Target, CRISPR-associated endoribonuclease Cas2 from Cyanophyceae: MLLYVVAYDIPCNKRRKKVSDLLEGYGQRVQYSVFECQLTTDQYNELRKRLKKQVKLAEDLPTRWGN

Starting design, an antibody Fv with VH and VL chains, each numbered sequentially: VH: QVQLPESGPRLVKPSETLSLTCSVSGESTSISNHLWTWIRQHPGKGLEWIGNIDDSEDIYYSPSLKTRLTISIDTSKNQFYLRLNSATAADTAVYYCARLNFVLGIIIAPDGGIDVWGQGTTVTVSS VL: DIVMTQSPLSLPVTPGEPASISCRSSQSVQSSDGVSFLDWYLQKPGQSPQLLIYLASRRASGVPDRFSGSGSGTYFTLKISRVEAEDVGVYYCMQSLQLPFTFGQGTKVEIK

Predicted starting complex, target first:
Amino acid sequence: MLLYVVAYDIPCNKRRKKVSDLLEGYGQRVQYSVFECQLTTDQYNELRKRLKKQVKLAEDLPTRWGN
Amino acid sequence: QVQLPESGPRLVKPSETLSLTCSVSGESTSISNHLWTWIRQHPGKGLEWIGNIDDSEDIYYSPSLKTRLTISIDTSKNQFYLRLNSATAADTAVYYCARLNFVLGIIIAPDGGIDVWGQGTTVTVSS
Amino acid sequence: DIVMTQSPLSLPVTPGEPASISCRSSQSVQSSDGVSFLDWYLQKPGQSPQLLIYLASRRASGVPDRFSGSGSGTYFTLKISRVEAEDVGVYYCMQSLQLPFTFGQGTKVEIK
């Protein structure tokens, strides 16, 4: 198991809420948009896939990622 | 440990294309799940971010280089590539490939930021 | 583009003494939720840069606890509580809040 830091900047309130609710199942919130999660490799891969479903890069980070 | 050797020609003539390859090797870690990054360091100056690519071929370019720049990835070879067209003396730099722990606009890794850097390769643009 | 400005640009130090480097951004590198997307890197002589600090204050794995980061918004500080000879090199801050990612111009730390 390793400690993972999960930090996000998701402007959509609905998707941000879904991301934070998802992360509550994997670890502890340490800042408003930062979690610490103890994960096995399998849990990390599972979490990554679930987070990918919740995030729309072009919509969630349009200014940050320059499209 | 993940290693990121850069390879390609060290001397490029003005107006020609600068081309580099980054080979991802080490543990059985897939090229997936990360942003793969090109960064350069100009002589006597600091670091400049060039661009990123992920395993879904989402590509992000520095606006100042975008018109000349192509970044691509071959996941079957665990390689990603830099092409910079119409090279000038201002493109002379040490070029690094690197791993960025931003996944889909989310940091999810034991460490955030650019956690693995290649050793760097010097490219000189000169006649 | 967010311009990152470091001070000082050259920092001669005596081993065993503290050192401090500042980084200012031309606009906030803090998200609306208060997360500062600010990293610190060290490039030792003849080496590639290495990550020291991410998210303003979190030490990367293997980084000694004499290194600490602080700050928020537009002003950030890297501190070395007791400089060691192996800490020489060029220190860079970088923002990753928005593209293009931008670095400070570097601070050269050397033994006087």
């Amino acid at each position: 198991m390793l400690l993972y830091v999960v930090a996000y900047d998701i402007p959509c309130n609905k998707r941000r809420k879904k991301v934070s609710d998802l992360l509550e199942g994997y670890g502890q919130r340490v800042q408003y948009s930062v979690f610490e999660c103890q994960l096995t490799t399998d849990q990390y891969n599972e979490l990554r896939k679930r987070l990918k479903k919740q995030v729309k890069l072009a919509e969630d980070l349009p200014t940050r990622w320059g499209n | 440990q993940v290693q990121l050797p850069e390879s390609g020609p060290r001397l490029v003539k003005p107006s020609e294309t600068l081309s580099l390859t980054c080979s991802v090797s080490g543990e059985s870690t897939s090229i997936s799940n990360h942003l793969w990054t090109w960064i350069r360091q100009h002589p006597g100056k600091g670091l400049e971010w060039i661009g990123n690519i992920d395993d879904s071929e989402d590509i992000y370019y520095s606006p100042s280089l975008k018109t000349r720049l192509t970044i691509s990835i071959d996941t079957s070879k665990n390689q990603f590539y830099l092409r910079l067209n119409s090279a000038t003396a201002a493109d002379t730099a040490v070029y690094y490939c690197a791993r960025l722990n931003f996944v889909l606009g989310i940091i999810i890794a034991p460490d955030g930021g650019i956690d693995v850097w290649g050793q760097g390769t010097t490219v000189t643009v000169s006649s | 583009d967010i311009v990152m400005t470091q001070s000082p640009l050259s920092l001669p130090v005596t081993p065993g003494e503290p050192a401090s480097i500042s980084c200012r951004s031309s606009q906030s590198v803090q998200s609306s939720d208060g997360v500062s997307f600010l990293d610190w890197y060290l490039q030792k002589p003849g080496q590639s840069p290495q990550l020291l600090i991410y998210l303003a204050s979190r030490r990367a794995s293997g980084v000694p606890d004499r290194f600490s980061g602080s700050g928020s918004g537009t002003y950030f500080t890297l501190k070395i509580s007791r400089v060691e000879a192996e800490d020489v090199g060029v220190y860079y801050c970088m923002q990753s809040l928005q593209l293009p990612f931008t670095f400070g111009q570097g601070t050269k730390v050397e033994i006087k």

No experimental measurements stand behind what follows; the structures and the binding effects are all computational predictions.

## Step 1: VH N33D and Y60G

What happens when Asn33 in CDR-H1 becomes aspartate and Tyr60 in CDR-H2 becomes glycine? The first swap adds a negative charge; the second removes a large aromatic side chain.

Prediction: binding is unchanged, and neither swap is carried forward. Neither the starting design nor this variant is modelled in a dependable position on the target, so no contacts at 33 or 60 can be compared. The contacts cannot say whether the two swaps do nothing or cancel out.

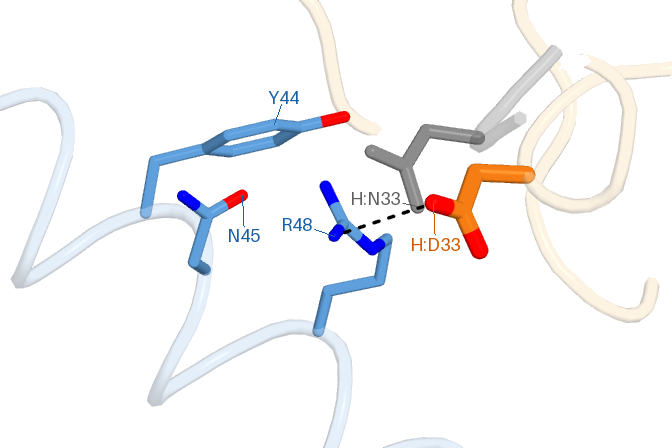
VH N33D, with the old side chain in gray, the new one in orange and target residues Tyr44, Asn45 and Arg48 in blue. These views use one predicted model apiece and draw its polar contacts as dashes; some don't hold up in repeat predictions, and the text doesn't count them.

## Step 2: VH S56D

Ser56 sits in CDR-H2. Does it help to replace its small, neutral side chain with a negatively charged one?

Prediction: yes, the swap is expected to enhance affinity, and S56D joins the working design. The starting design offers no reliable contacts at this position. With aspartate in place, the model settles, and Asp56 packs against the target's Lys52 and forms a salt bridge with it. The likely reason is charge: an acid facing a lysine gains an attraction that serine cannot offer.

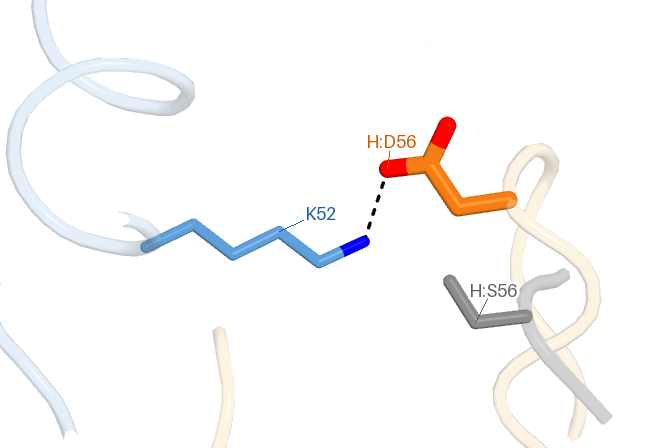
VH S56D, with target residue Lys52.

## Step 3: VL L99Q

Leu99 lies in CDR-L3. Can glutamine, similar in length but polar, take its place?

Prediction: computed binding goes down, so the working design keeps Leu99. There, Leu99 packs against the target's Trp65, and its backbone pairs with the backbone of Arg64 through a hydrogen bond. With Gln99 the complex is no longer modelled reliably, and neither contact can be counted on. A plausible reason is polarity, since glutamine is a poorer partner than leucine for the broad, largely nonpolar face of a tryptophan.

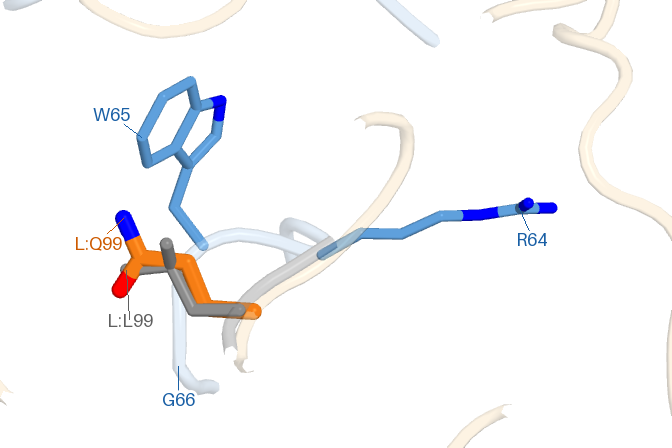
VL L99Q, with target residues Arg64, Trp65 and Gly66.

## Step 4: VH N52H

Asn52 is in CDR-H2. What if it becomes histidine, which is bulkier and carries an aromatic ring?

Prediction: the swap is expected to reduce affinity, and Asn52 stays. In the working design Asn52 makes only light contact with the target's Trp65, so there is little to lose at the position itself. The histidine variant has no trustworthy placement on the target, which leaves its own contacts unknown. The contacts do not explain this result.

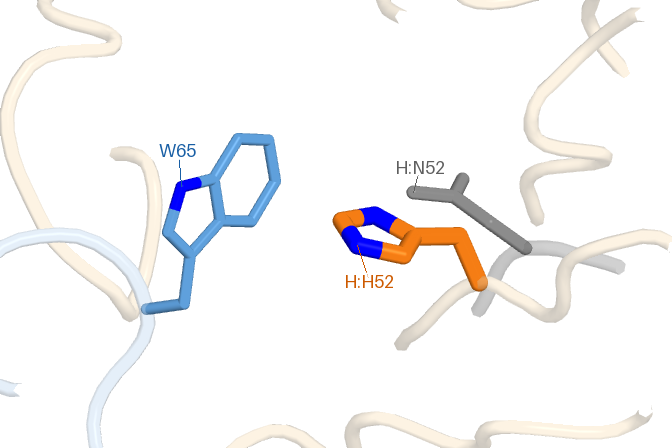
VH N52H, with target residue Trp65.

## Step 5: VH L104D, VH I107V and VL Q98W

Three swaps arrive together. In CDR-H3, Leu104 becomes a charged aspartate and Ile107 becomes the slightly smaller valine; in CDR-L3, Gln98 becomes a bulky tryptophan. How does the combination fare?

Prediction: a large loss in binding, and all three are dropped. In the working design Leu104 packs on the target's Lys52 and Val55. Ile107 packs on Ala7 and shares a backbone-to-backbone hydrogen bond with it, while Gln98 lies against Arg64. None of these contacts can be relied on in the variant. Aspartate is probably a poor stand-in for leucine beside Val55, because a charged group gains little from a nonpolar neighbor, but the trio does not show which swap costs most.

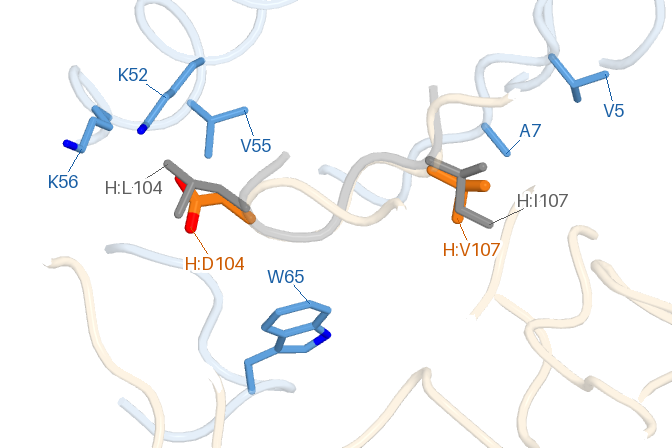
VH L104D and I107V, with target residues Val5, Ala7, Lys52, Val55, Lys56 and Trp65.

## Step 6: VH F102L, G105A and I108Q

All three positions are in CDR-H3. Phe102 loses its aromatic ring to leucine, Gly105 gains a methyl group as alanine, and Ile108 turns polar as glutamine. Does the loop tolerate this?

Prediction: binding is heavily impaired, and the working design stands. Before the swaps, Phe102 packs on the target's Trp65 while its backbone hydrogen-bonds to Arg48. Gly105 lightly touches Ala7, Tyr8, Asp9 and Trp65, and Ile108 packs among Val6, Tyr44 and Leu47. Afterward the model gives no dependable pose. Polar glutamine is likely a weak match for the mostly nonpolar surroundings of Ile108, though the other two swaps may contribute as much.

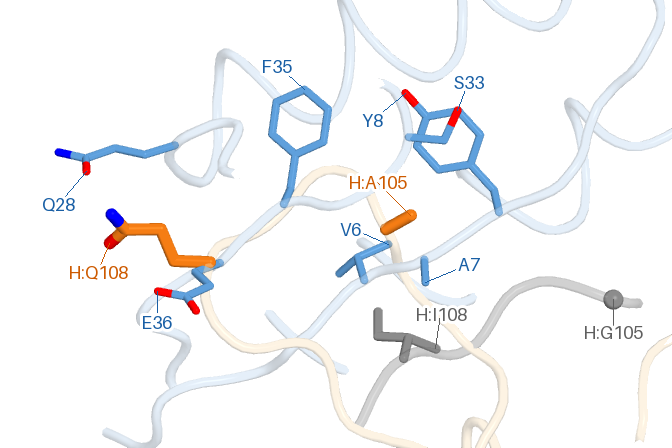
VH G105A and I108Q, the variant laid onto the earlier design's pose, with target residues Val6, Ala7, Tyr8, Gln28, Ser33, Phe35 and Glu36.

## Step 7: VH I107L

Ile107, in CDR-H3, now changes alone, to leucine. The two side chains have the same atoms in a different branching pattern. Can that matter?

Prediction: binding improves by a large margin, and I107L enters the working design. The local contacts look the same before and after: residue 107 packs on the target's Ala7 and keeps its backbone-to-backbone hydrogen bond there. Elsewhere, VH Asn33 stops packing on Arg48 and VL Phe37 stops packing on Asp9. Those are losses, so the listed contacts do not account for the gain. A subtler difference in shape is possible but not shown.

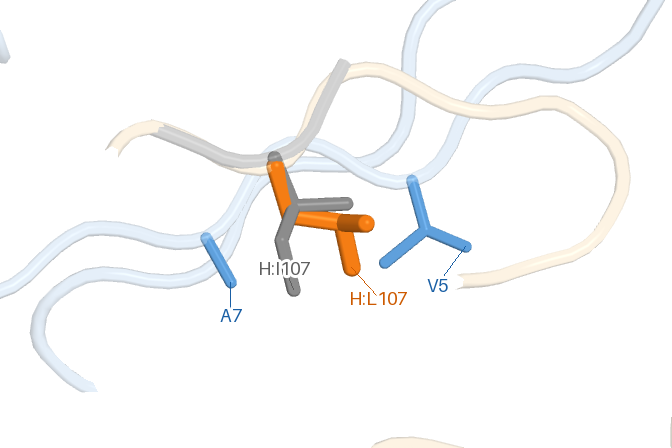
VH I107L, with target residues Val5 and Ala7.

## Step 8: VH H34S

His34 sits in CDR-H1. Could the much smaller serine replace it?

Prediction: a loss, so His34 remains. In the working design its ring packs on the target's Tyr44. Ser34 gives that up and instead makes a hydrogen bond from its backbone to Arg48. Farther along, VH Val103 loses its packing on Leu51. The new hydrogen bond does not seem to compensate, perhaps because serine is too small to replace an aromatic side chain next to a tyrosine.

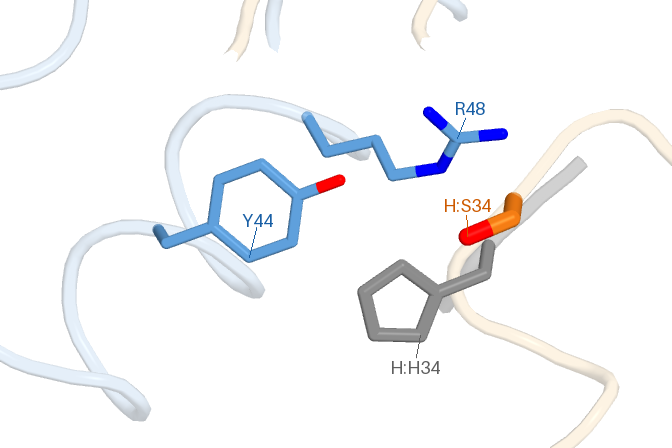
VH H34S, with target residues Tyr44 and Arg48.

## Step 9: VL L97I and F101L

Both positions are in CDR-L3. Leu97 becomes its isomer isoleucine, and Phe101 exchanges its ring for leucine's smaller nonpolar side chain. What does the pair do?

Prediction: binding improves, and both swaps are carried forward. Residue 97 keeps its packing on the target's Asp9 and adds Arg64. Residue 101 packs on Trp65 with either side chain. Nearby, VH His34 gains a hydrogen bond to Tyr44, VH Leu100 packs on Trp65, and the backbone of VL Ser96 hydrogen-bonds to Trp65. These added contacts fit the gain, but the pair cannot show which swap brings it.

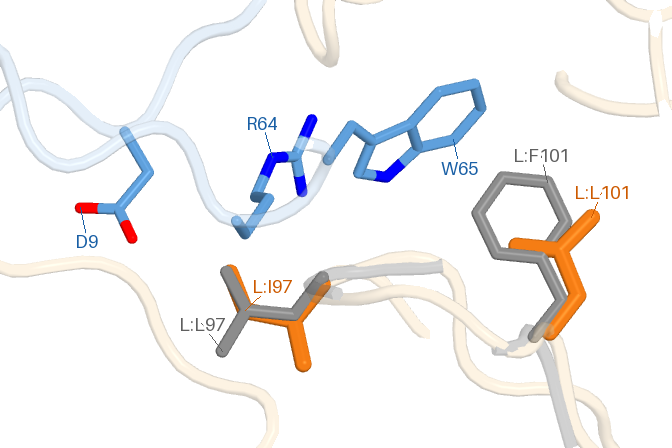
VL L97I and F101L, with target residues Asp9, Arg64 and Trp65.

## Step 10: VH F102D

Phe102, in CDR-H3, goes from aromatic to acidic. Is a negative charge useful here?

Prediction: on its own, the swap is expected to reduce affinity, and Phe102 is kept. Asp102 does gain a salt bridge with the target's Arg64, while retaining the backbone hydrogen bond to Arg48 and the packing on Trp65. VH Asp55 also gains a salt bridge with Lys52, and VH Ile106 packs on Val55. Against that, VH Asp54 loses its salt bridge with Arg48, VH His34 its hydrogen bond to Tyr44, and VH Asn33 its packing on Asn45. The losses may outweigh the new charge pairing, but the contact changes are mixed.

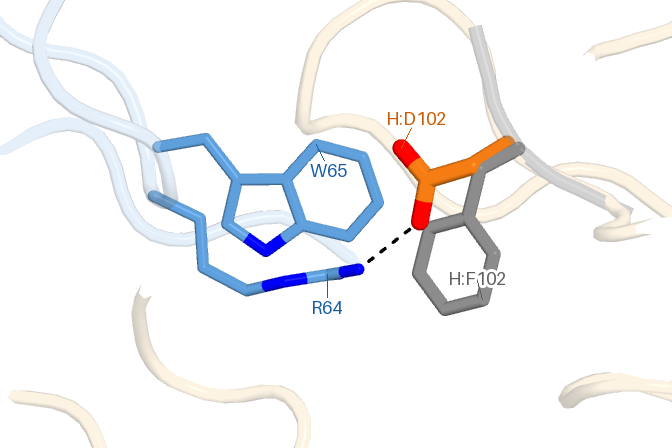
VH F102D, with target residues Arg64 and Trp65.

## Step 11: VH I31V

In CDR-H1, Ile31 becomes valine, a trim of a single carbon. Is so small a change noticeable?

Prediction: computed binding goes down sharply, and Ile31 stays. Ile31 has no lasting contact with the target, whereas Val31 grazes Asn45 and Lys49. The backbone of VH Ser32 also picks up a hydrogen bond to Arg48, while VH Asp54 loses its salt bridge with that same arginine. Losing a charge pair may hurt, yet the contacts do not explain so large a drop.

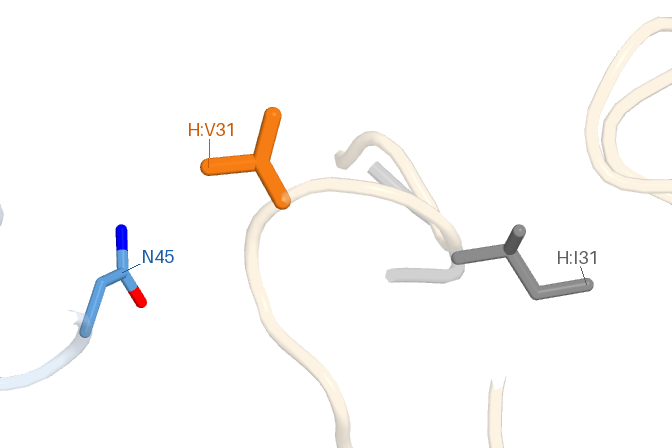
VH I31V, the old binder laid onto the new pose, with target residue Asn45.

## Step 12: VH L100V and VL Y54L

Leu100 in CDR-H3 shortens to valine, and Tyr54 in the VL framework gives up its aromatic ring for leucine. Can the interface absorb both?

Prediction: a large loss, and neither swap is kept. Leu100 packs on the target's Trp65, but Val100 only brushes Arg48. Tyr54 packs on Val5, and Leu54 finds no lasting partner. The model also loses VH Leu35 against Trp65, the VH His34 hydrogen bond to Tyr44 and the VH Phe102 backbone hydrogen bond to Arg48. New packing by VH Ile106 on Val55, VL Val35 on Ser33 and VL Phe37 on Asp9 does not make up for it. Smaller side chains probably cover less nonpolar surface, though the two effects are not separated.

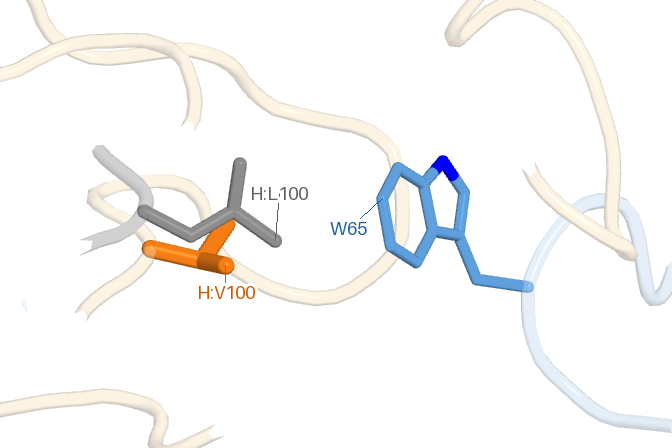
VH L100V, with target residue Trp65.

## Step 13: VL S96H

Ser96 is in CDR-L3. What does a larger, aromatic histidine do there?

Prediction: predicted binding is reduced, and Ser96 remains. The backbone hydrogen bond from residue 96 to the target's Trp65 survives, so the cost appears elsewhere. VH Leu100 no longer packs on Trp65, and VL Ser32 loses two hydrogen bonds to Asp9, one from its backbone and one from its side chain. VL Phe37 gains packing on Asp9. Histidine's extra bulk may disturb its neighbors.

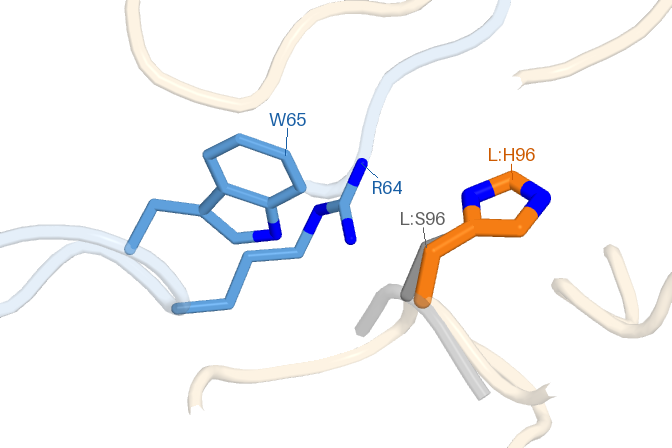
VL S96H, with target residues Arg64 and Trp65.

## Step 14: VH L107I, VL D33N and VL I97L

Two of these swaps restore earlier residues: isoleucine at VH 107 and leucine at VL 97. The third, in CDR-L1, turns Asp33 into its neutral relative asparagine. Where does that leave the design?

Prediction: binding is impaired by a wide margin, and the working design is untouched. In it, Asp33 forms a salt bridge with the target's Arg16, hydrogen-bonds to Ser33 and packs on Tyr32 and Ser33. Leu107 holds Ala7, and Ile97 packs on Asp9 and Arg64. The variant has no dependable pose in which to find these contacts. Asparagine cannot supply the charge that aspartate offers Arg16, a likely cost, but the share of each swap is unknown.

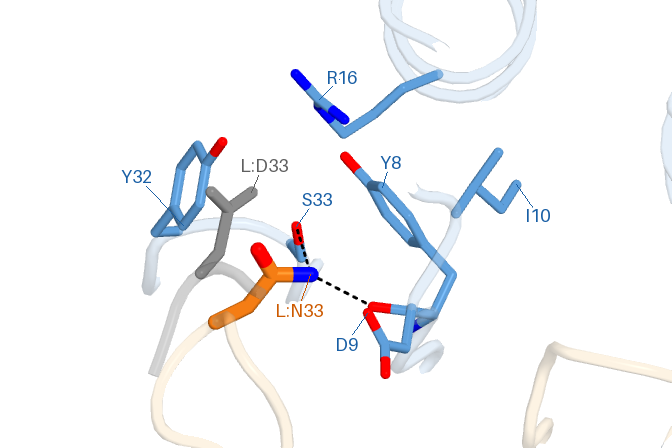
VL D33N, with target residues Tyr8, Asp9, Ile10, Arg16, Tyr32 and Ser33.

## Step 15: VH F102D, VH G113L and VL S36I

F102D returns, now with company. Gly113 in CDR-H3 becomes leucine, and Ser36 in CDR-L1 becomes isoleucine, so two nonpolar side chains appear. Does the company matter?

Prediction: a gain, and all three swaps join the working design. Asp102 again pairs with the target's Arg64 while keeping its contacts with Arg48 and Trp65. Leu113 makes only glancing contact with Trp65, and residue 36 has no lasting target contact before or after. VH Ile106 gains packing on Val55 and VL Val35 on Ser33, whereas VL Ser32 loses both hydrogen bonds to Asp9 and VL Asp33 its salt bridge with Arg16. Since F102D alone fared worse in step 10, the combination matters, but the contacts do not reveal how.

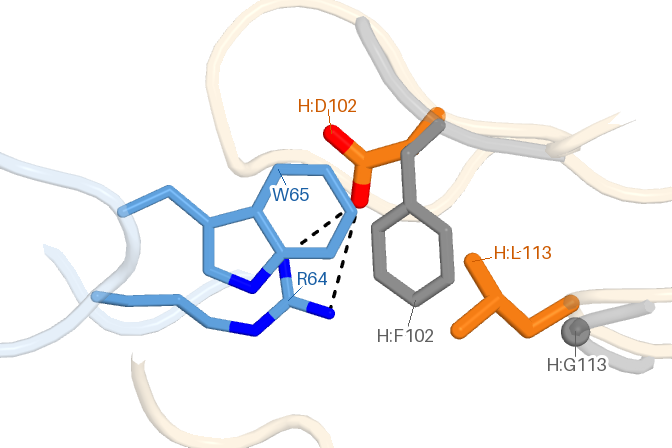
VH F102D and G113L, with target residues Arg64 and Trp65.

## Step 16: VH I106M

Ile106, in CDR-H3, becomes methionine, which is also nonpolar but longer and more flexible. Does the shape change count?

Prediction: binding is unchanged, and Ile106 is retained. Both side chains pack on the target's Tyr8, Val19, Leu51 and Val55. Methionine presumably fits because it preserves the nonpolar character.

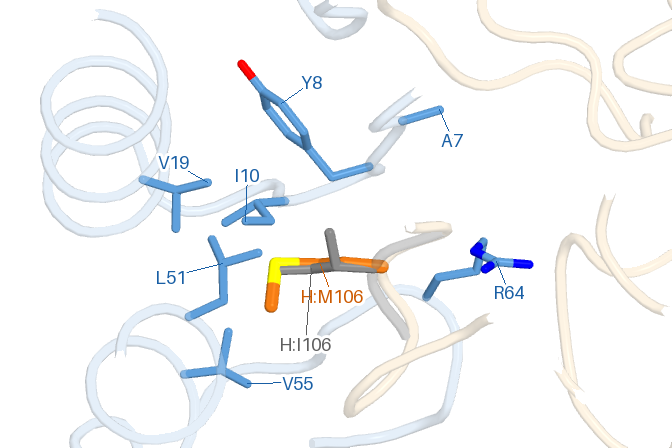
VH I106M, with target residues Ala7, Tyr8, Ile10, Val19, Leu51, Val55 and Arg64.

## Step 17: VH D56Y, VH I106D and VL L99S

Asp56 in CDR-H2 trades its charge for a tyrosine ring, Ile106 in CDR-H3 becomes acidic, and Leu99 in CDR-L3 shrinks to polar serine. Can the design take all three?

Prediction: the trio is expected to reduce affinity greatly, and none is carried forward. The working design has the Asp56 salt bridge with the target's Lys52, Ile106 packed among Tyr8, Val19, Leu51 and Val55, and Leu99 against Trp65. The variant's pose is too uncertain to show any of them. Each swap mismatches its surroundings in charge or polarity, which probably adds up, though no single one can be blamed.

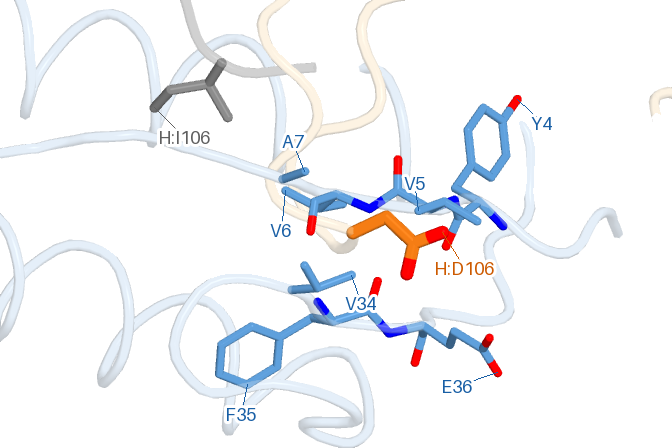
VH I106D, the variant laid onto the earlier design's pose, with target residues Tyr4, Val5, Val6, Ala7, Val34, Phe35 and Glu36.

## Step 18: VL L101F

Leu101, in CDR-L3, returns to the phenylalanine of the starting design. Is the ring missed?

Prediction: binding is unchanged, and Leu101 stays. Either residue packs on the target's Trp65. Around it, VH Asn52 packs on Trp65, VH Asp102 hydrogen-bonds to Trp65, and VL Leu99 forms a backbone-to-backbone hydrogen bond with Arg64. In exchange, VH Leu104 loses packing on Val55 and VL Ser96 its backbone hydrogen bond to Trp65. Gains and losses seem to balance.

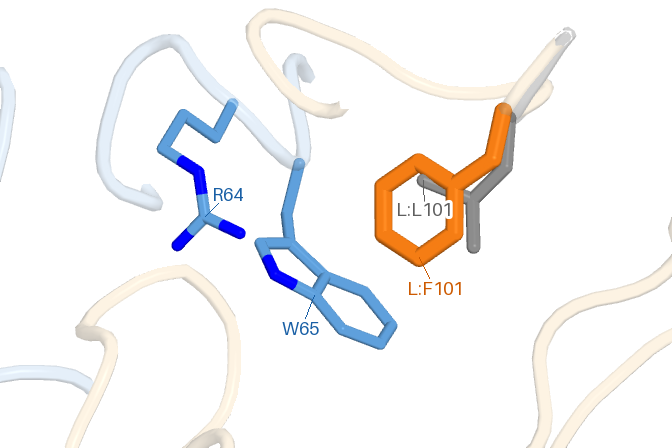
VL L101F, with target residues Arg64 and Trp65.

## The final design

The working design after step 15 is the overall best, with a large predicted gain over the start. It carries S56D, F102D, I107L and G113L in VH, and S36I, L97I and F101L in VL.

Final design: VH: QVQLPESGPRLVKPSETLSLTCSVSGESTSISNHLWTWIRQHPGKGLEWIGNIDDDEDIYYSPSLKTRLTISIDTSKNQFYLRLNSATAADTAVYYCARLNDVLGILIAPDGLIDVWGQGTTVTVSS VL: DIVMTQSPLSLPVTPGEPASISCRSSQSVQSSDGVIFLDWYLQKPGQSPQLLIYLASRRASGVPDRFSGSGSGTYFTLKISRVEAEDVGVYYCMQSIQLPLTFGQGTKVEIK

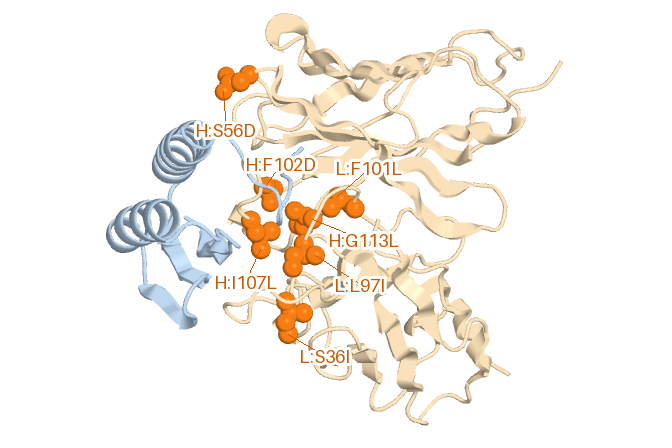
The whole final complex, with the target in pale blue, the binder in pale orange and the side chains that differ from the start as orange spheres.

## What this target wants from a binder

The predictions favor acids in CDR-H2 facing the target's basic helix. Asp56 is the best supported, pairing with Lys52; Asp54 and Asp58 also form modelled salt bridges with Arg48, Lys52 and Lys56, but were never varied.

CDR-H3 calls for nonpolar side chains. Residue 106 accepts isoleucine or methionine against Tyr8, Val19, Leu51 and Val55. Leu104 and Ile108 have similar roles, and polar or charged replacements at all three appear only in combinations with large predicted losses. At 107, beside Ala7, leucine is clearly favored over isoleucine. Asp102 can pair with Arg64, but it helps only alongside G113L and S36I.

Around Trp65, CDR-L3 favors leucine at 99, and leucine or phenylalanine at 101. Small Ser96 is preferred to histidine. Ile97 is promising but never isolated. In CDR-H1, His34 suits Tyr44 better than serine does, and Ile31 is best left alone, for reasons the contacts do not show.

What to avoid, then, is polarity or charge against the nonpolar patches, lost acids opposite lysine and arginine, and the assumption that a swap behaves the same alone as in company.